# Mutations in a nanobody designed against a bacterial mRNA interferase

Target, a bacterial mRNA interferase: MLNSGDVVTLDLGPPSGREAGRRRPAVVVTAERLLETSPSVVHVVPLTTTLRGFGSEVAIEPDGSNGLRRPSAAQCQHVRAVSIDRVDRIVGNVGSIVLAEIRETLGLILDIPS

Starting nanobody, numbered sequentially along the chain: QVQLVESGGGVVQAGGSLRLSCAASGSDVNITRMAWYRQAPGNVRRLVAAINMFTNIANYEDSVRGRFTISRDNAENTVSLQMNSLKPEDTAIYYCNVLYVSYGYTDVNSSWGQGTQVTVSS

Folding the sequences together gives this model.
């Protein structure tokens, strides 16, 4: 069962051209109450170890709970829906502070009033 | 590459206040996030508060919300943690953490302070 803030590896299958396909880390951002319904589709923000310098990126420090090995960035402007079947494994959770940072950044990107 | 100077720790009675400060210095870096972590005896280091350096939006763990305030000072790349209504449970070593990118590079980097002890007595 997935929870909001979970760090997962995605099985994106064979790459299409040059995009990295295989395993990609991501943060689950789907609302907890929606995850409780066992949905077939979830919303994720991809993680990378590179920073592009946009305000849409949330930097994340590895810790014992989030499963990251290197400082990483959540690329909030690349938020996407994926089938639950693409979720390979759960490696940790970013925790409430980082999840709030990601959601606030998504709100800014989507012009959602706070 | 980024050097951190922490200050402000000490011993205080329950209900008291302390202000921690963290100054980050380094040339040719873009600091994207500054944060405070704490480590109580026998426990892992945990994130307490963070501020996004692009948006100035701060976030807090539930146990400190309303009591602690992370803010940027007038000095470049300096943040403070104002800690009010301190409880014995807040006793820990507090660490400043920065996440940054060096100009000319894209990898996210991290630096830590040496830690400052905060002790809250009854």

All structures and binding outcomes here were computed, with no measured affinities behind them.

## p.Ser110Leu

With p.Ser110Leu applied, predicted binding was greatly reduced. Ser110, in the binder's CDR3, had hydrogen-bonded to target Glu61. Leucine is bulkier and has no hydroxyl to offer a carboxylate, which may explain why the variant could not be placed reliably.

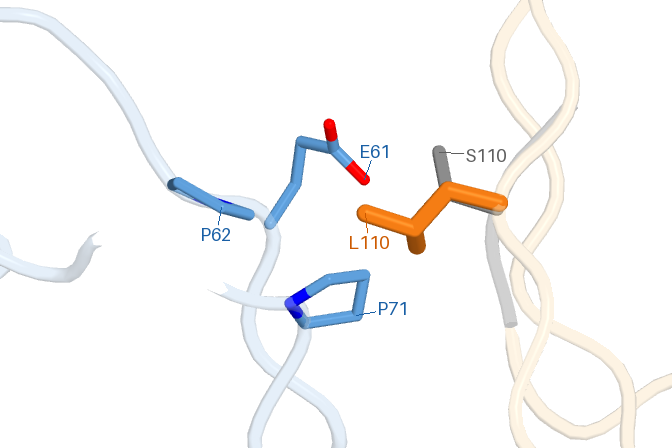
The p.Ser110Leu variant laid onto the parent's pose near target Glu61, Pro62 and Pro71, with the old side chain gray, the new one orange and target residues blue. Each close-up shows one of several predicted models, with close polar atoms joined by dashes; some don't hold up in repeat predictions, and the text doesn't count them.

## p.Ile57Thr, p.Asn97His and p.Ser110Thr

This variant was expected to bind less avidly than the parent sequence, here the starting design. Binder positions 97 and 110 both lost their hydrogen bonds to target Glu61, a plausible cause, while CDR2 position 57 remained peripheral. The pose also shifted, and no single mutation could be blamed.

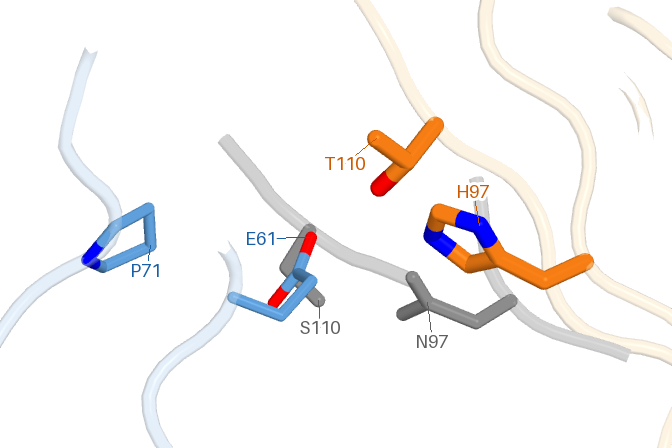
Mutations p.Asn97His and p.Ser110Thr with target Glu61 and Pro71.

## p.Tyr105Ser, p.Asp107Pro and p.Val108Ile

These CDR3 mutations were a predicted gain for binding, and the variant became the parent sequence. Like valine, Ile108 formed a backbone hydrogen bond with target Thr49 and lay against Thr50, Leu51 and Pro71, but it also packed against Thr49, Ser72 and Ala73. Binder positions 105 and 107 made little or no contact before or after. Fuller packing may have helped, although none of the mutations was tested alone.

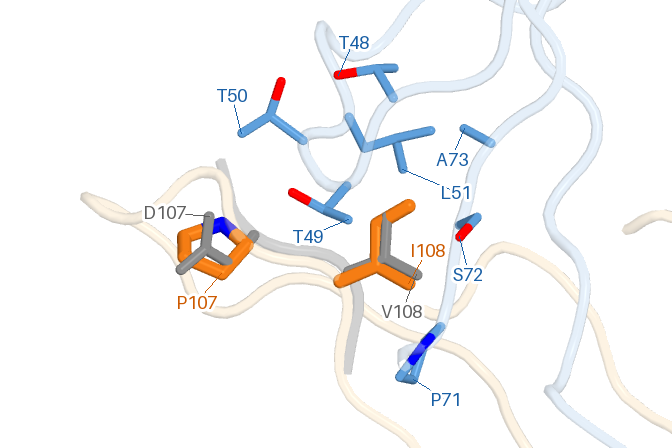
Mutations p.Val108Ile and p.Asp107Pro with target Thr49, Thr50, Leu51, Pro71, Ser72 and Ala73.

## p.Asn109Tyr

With p.Asn109Tyr applied, modelled binding was maintained, and the parent sequence was kept. Either side chain at this CDR3 position only grazed target Pro71. Binder Asn97 lost its hydrogen bond to target Glu61, suggesting that this bond was dispensable.

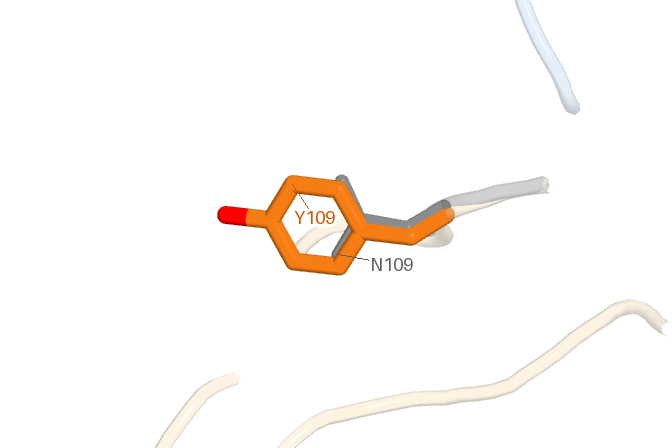
Mutation p.Asn109Tyr, with no target residue near enough to draw.

## p.Thr32Val, p.Leu99Val and p.Ile108Asn

This variant was predicted to bind about as avidly as the parent sequence, and was not adopted. CDR1 position 32 left target Leu51, CDR3 position 99 kept Ala59 but lost Ile60 and Glu61, and Asn108 made no lasting contact. Binder Phe54 and Val101 gained packing on target Gly53 and Arg52, respectively, but the contacts did not readily explain why so much loss was tolerated.

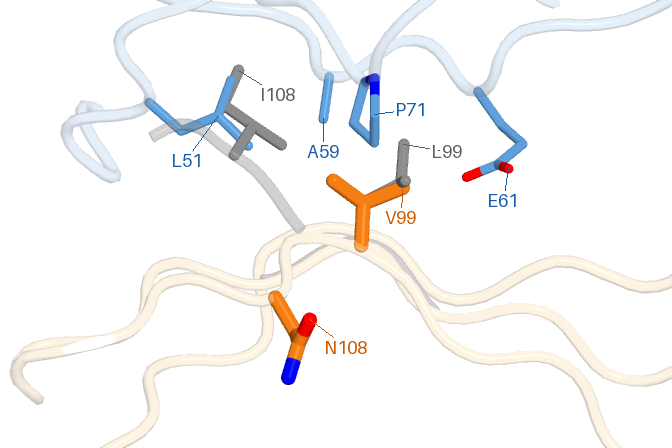
Mutations p.Ile108Asn and p.Leu99Val, with the old binder laid onto the new pose, near target Leu51, Ala59, Glu61 and Pro71.

## p.Thr55Ile, p.Ile57Lys and p.Asn59Leu

These CDR2 mutations were a predicted loss for binding. All faced a target helix, where Ile55 broadened its packing and Lys57 formed a salt bridge with Glu104. Leu59 added packing but gave up asparagine's hydrogen bond to Glu104. Elsewhere, binder Thr32 left target Leu51, and binder Arg33 and Asn97 lost hydrogen bonds. The gains apparently did not cover the losses.

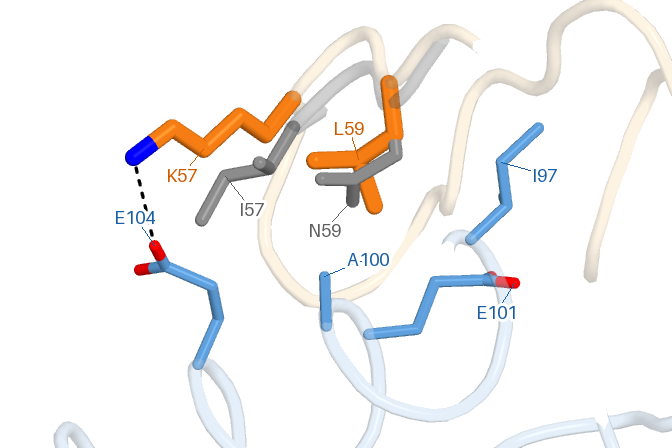
Mutations p.Asn59Leu and p.Ile57Lys with target Ile97, Ala100, Glu101 and Glu104.

## p.Phe54Trp

With p.Phe54Trp applied, computed binding was essentially unchanged, and phenylalanine was retained. Both aromatic rings at this CDR2 position rested on target Gly55, so the larger one seemed to find nothing further to grip.

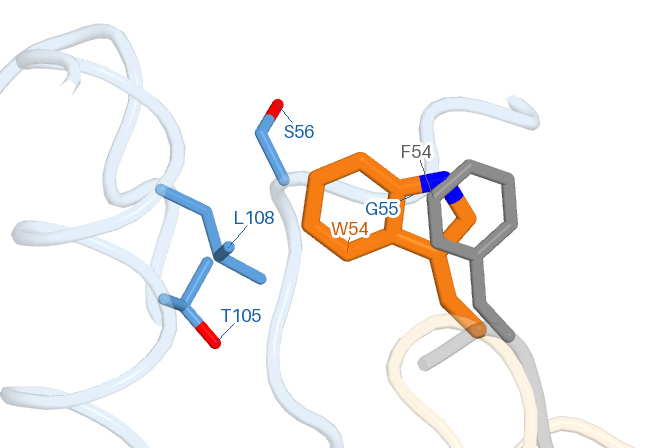
Mutation p.Phe54Trp with target Gly55, Ser56, Thr105 and Leu108.

## p.Ala58Ile

The binder with p.Ala58Ile was expected to bind more avidly than the parent sequence, and replaced it. Neither side chain at this CDR2 position made steady target contact, but the interface rearranged. Binder Asn30 and Thr32 settled against target Phe54, and binder Thr55 replaced the binder's own Phe54 on target Gly55. Binder Arg33 lost its hydrogen bond to target Ala59 and its salt bridge with Glu101. The benefit was probably indirect, perhaps through the conformation of CDR2.

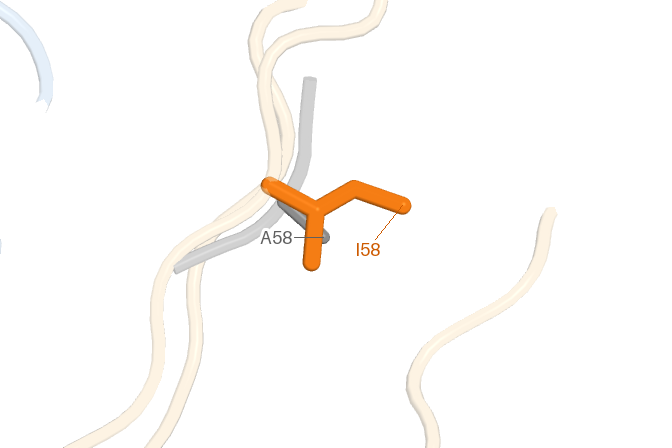
Mutation p.Ala58Ile, with no target residue within drawing range.

## p.Ser110Ala

Mutation p.Ser110Ala was a large predicted loss for binding. The hydrogen bond to target Glu61 disappeared, binder Asn97 left that glutamate, and binder Asn30 and Thr32 left target Phe54. Because alanine adds no bulk, the result suggested that the serine hydroxyl itself mattered.

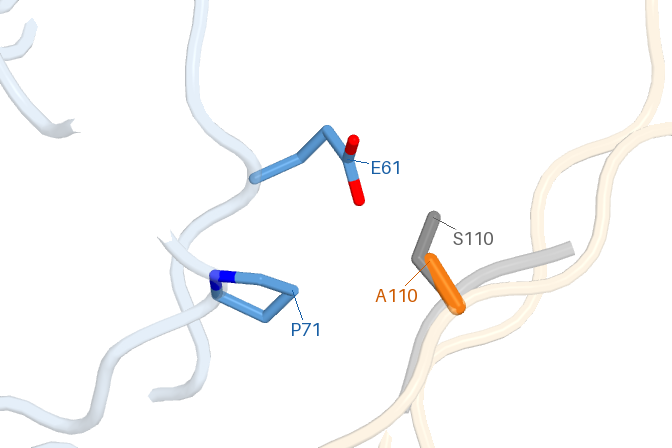
Mutation p.Ser110Ala with target Glu61 and Pro71.

## p.Asn30Ser

With p.Asn30Ser applied, predicted binding held level, and the parent sequence stood. Serine packed against target Phe54 as asparagine had, so this CDR1 contact apparently did not need the amide.

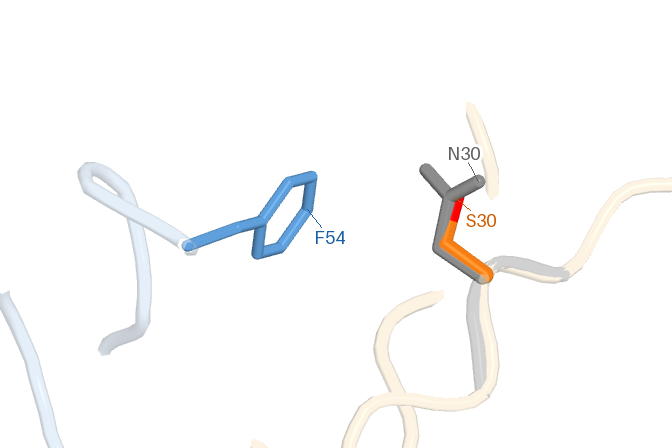
Mutation p.Asn30Ser with target Phe54.

## p.Ile58Val

The binder with p.Ile58Val was expected to bind about as avidly as the parent sequence, which kept isoleucine. Valine only brushed target Glu104. Both residues branch at the β-carbon and might support CDR2 similarly.

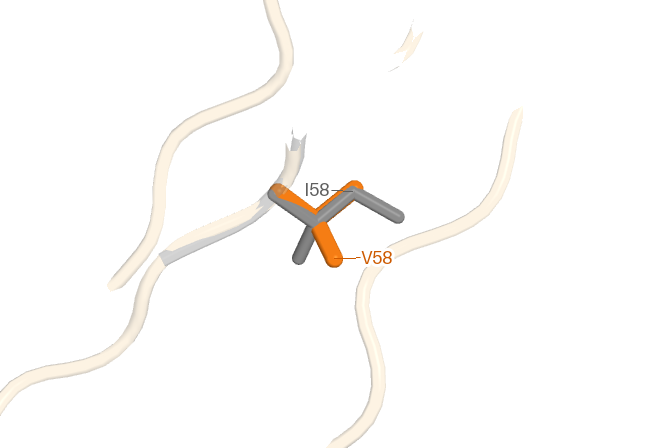
Mutation p.Ile58Val, with no target residue close enough to show.

## p.Ile57His, p.Asn59His and p.Asn97Lys

Together these were a severe predicted loss for binding, and no dependable pose emerged. In the parent sequence, Ile57 had packed against target Glu101 and Glu104, Asn59 had hydrogen-bonded to Glu104, and Asn97 had lain against Glu61. Potentially positive side chains might seem suited to these glutamates, but their size or geometry may have interfered.

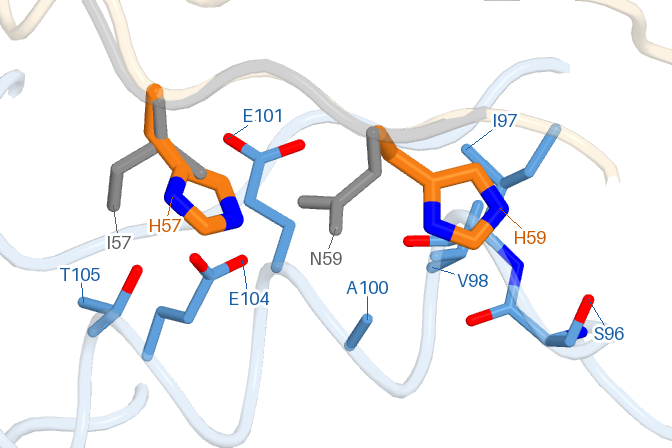
The variant laid onto the parent's pose, showing p.Ile57His and p.Asn59His near target Ile97, Ala100, Glu101 and Glu104.

## p.Ile108Leu

With p.Ile108Leu applied, modelled binding was maintained, and isoleucine stayed. Leucine preserved the backbone hydrogen bond to target Thr49 and the packing on Leu51, Pro71 and Ser72, while trading its other packing for Ala59. Binder Asn97 regained its hydrogen bond to target Glu61. The site appeared to accept either aliphatic shape.

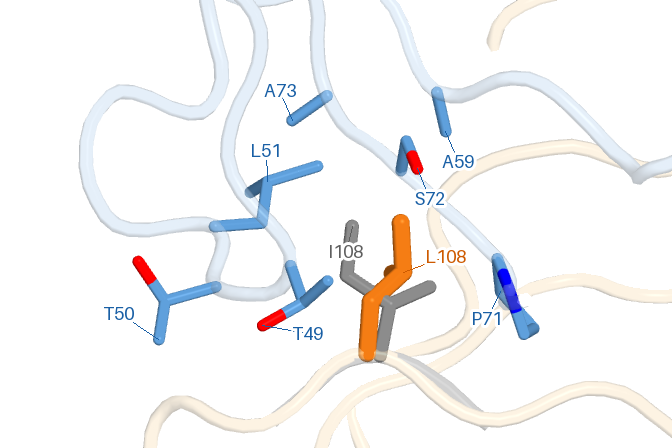
Mutation p.Ile108Leu with target Thr49, Thr50, Leu51, Ala59, Pro71, Ser72 and Ala73.

## p.Ile58Leu

The binder with p.Ile58Leu was predicted to bind less avidly than the parent sequence. Leucine merely skimmed target Glu104, while binder Thr32 lost target Phe54 and binder Thr106 lost target Arg52. Isoleucine and valine had both outperformed what alanine and leucine offered here, suggesting that β-branching mattered more than size.

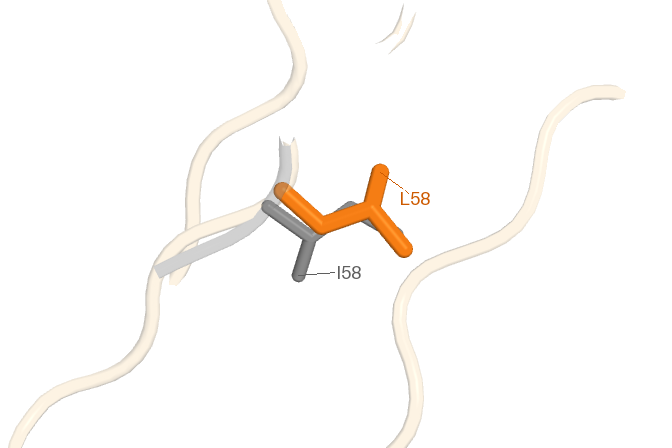
Mutation p.Ile58Leu, with no target residue near enough to draw.

## p.Ile57Pro, p.Asn59Arg and p.Ser110Tyr

This combination was a large predicted loss for binding and yielded no trustworthy pose. It replaced the binder's hydrogen-bond partners for target Glu104 and Glu61 with much larger residues, and put a backbone-restricting proline where Ile57 had met the target helix. Any of these could have contributed.

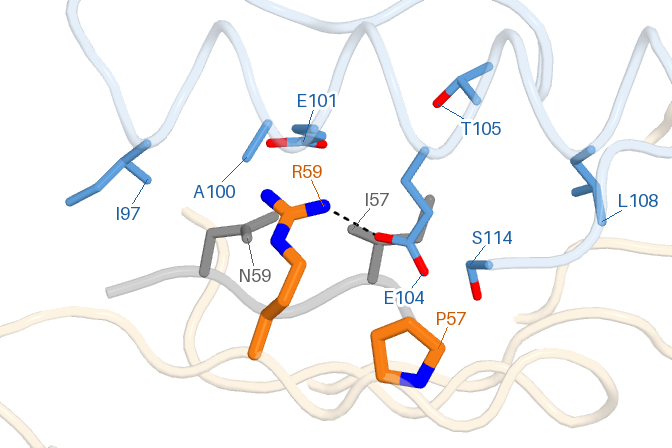
Mutations p.Asn59Arg and p.Ile57Pro with target Ile97, Ala100, Glu101, Glu104, Thr105 and Leu108.

## p.Thr32Val, p.Asn59Leu and p.Ile108Asn

With these mutations applied, predicted binding fell sharply. Binder position 32 lost target Leu51 and Phe54, Leu59 could not hydrogen-bond to target Glu104, and Asn108 disengaged. Both p.Thr32Val and p.Ile108Asn had been tolerated alongside p.Leu99Val, so suspicion fell on p.Asn59Leu, but the parent sequence had also changed since then.

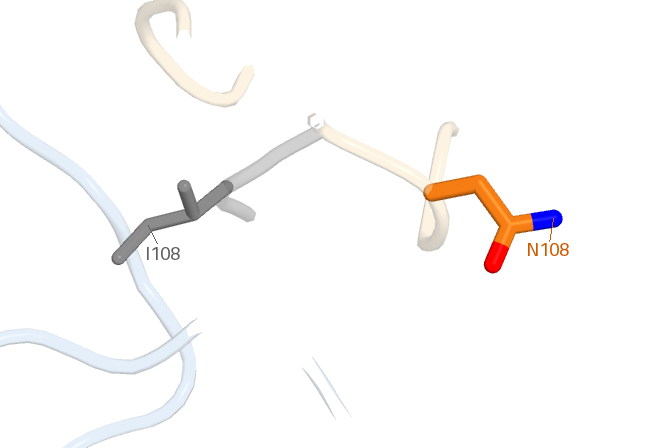
Mutation p.Ile108Asn, with the old binder laid onto the new pose and no target residue within drawing range.

## p.Ile108His

The binder with p.Ile108His was expected to bind far less avidly than the parent sequence. Histidine still met target Leu51 and Pro71 but lost the remaining packing and the backbone hydrogen bond to Thr49. Its rigid, polar ring probably fitted poorly where aliphatic chains had lain, although the earlier tolerance of asparagine showed that polarity alone was not the explanation.

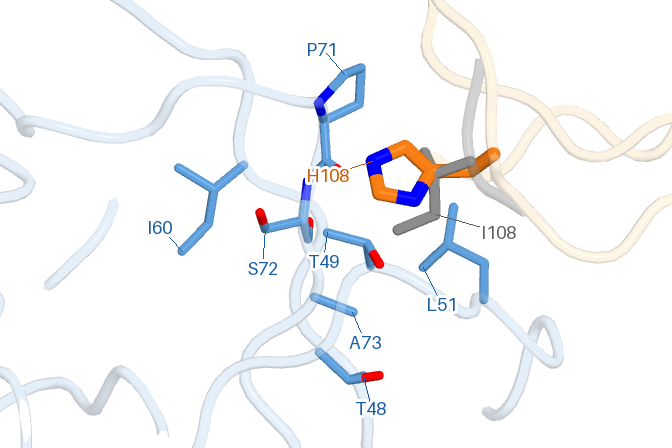
Mutation p.Ile108His with target Thr49, Leu51, Ile60, Pro71, Ser72 and Ala73.

## The resulting design and the target's preferences

The best design carried p.Ala58Ile, p.Tyr105Ser, p.Asp107Pro and p.Val108Ile. It had a confidently modelled interface and was predicted to bind far better than the starting nanobody.

Final sequence: QVQLVESGGGVVQAGGSLRLSCAASGSDVNITRMAWYRQAPGNVRRLVAAINMFTNIINYEDSVRGRFTISRDNAENTVSLQMNSLKPEDTAIYYCNVLYVSYGSTPINSSWGQGTQVTVSS

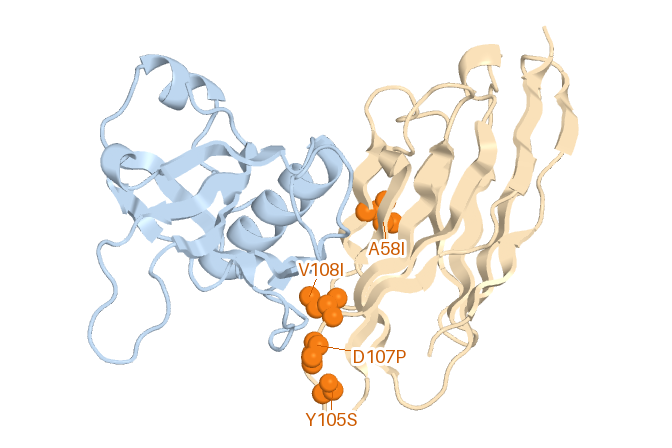
The whole final complex, with the target pale blue, the binder pale orange and side chains differing from the start as orange spheres.

The predictions favored a small hydrogen-bonding residue facing target Glu61. Binder Ser110 filled that role, supported by framework Trp112 and Tyr37, and every variant that replaced it fared worse. They also favored isoleucine or leucine at binder position 108, against target Leu51 and Pro71, with binder residues 106 and 108 bonding backbone to backbone with the target's Thr49–Leu51 loop.

At the target helix, the predictions favored keeping binder Ile57 and Asn59 against Glu104, although these were changed only in combinations. Just outside the interface, they favored a β-branched aliphatic residue at binder position 58. Binder positions 30, 54 and 109 each tolerated the substitution tried.

The predictions argued against losing Ser110, placing histidine at position 108 or leucine at 58, and combining larger or basic residues opposite the target's glutamates on the strength of charge alone.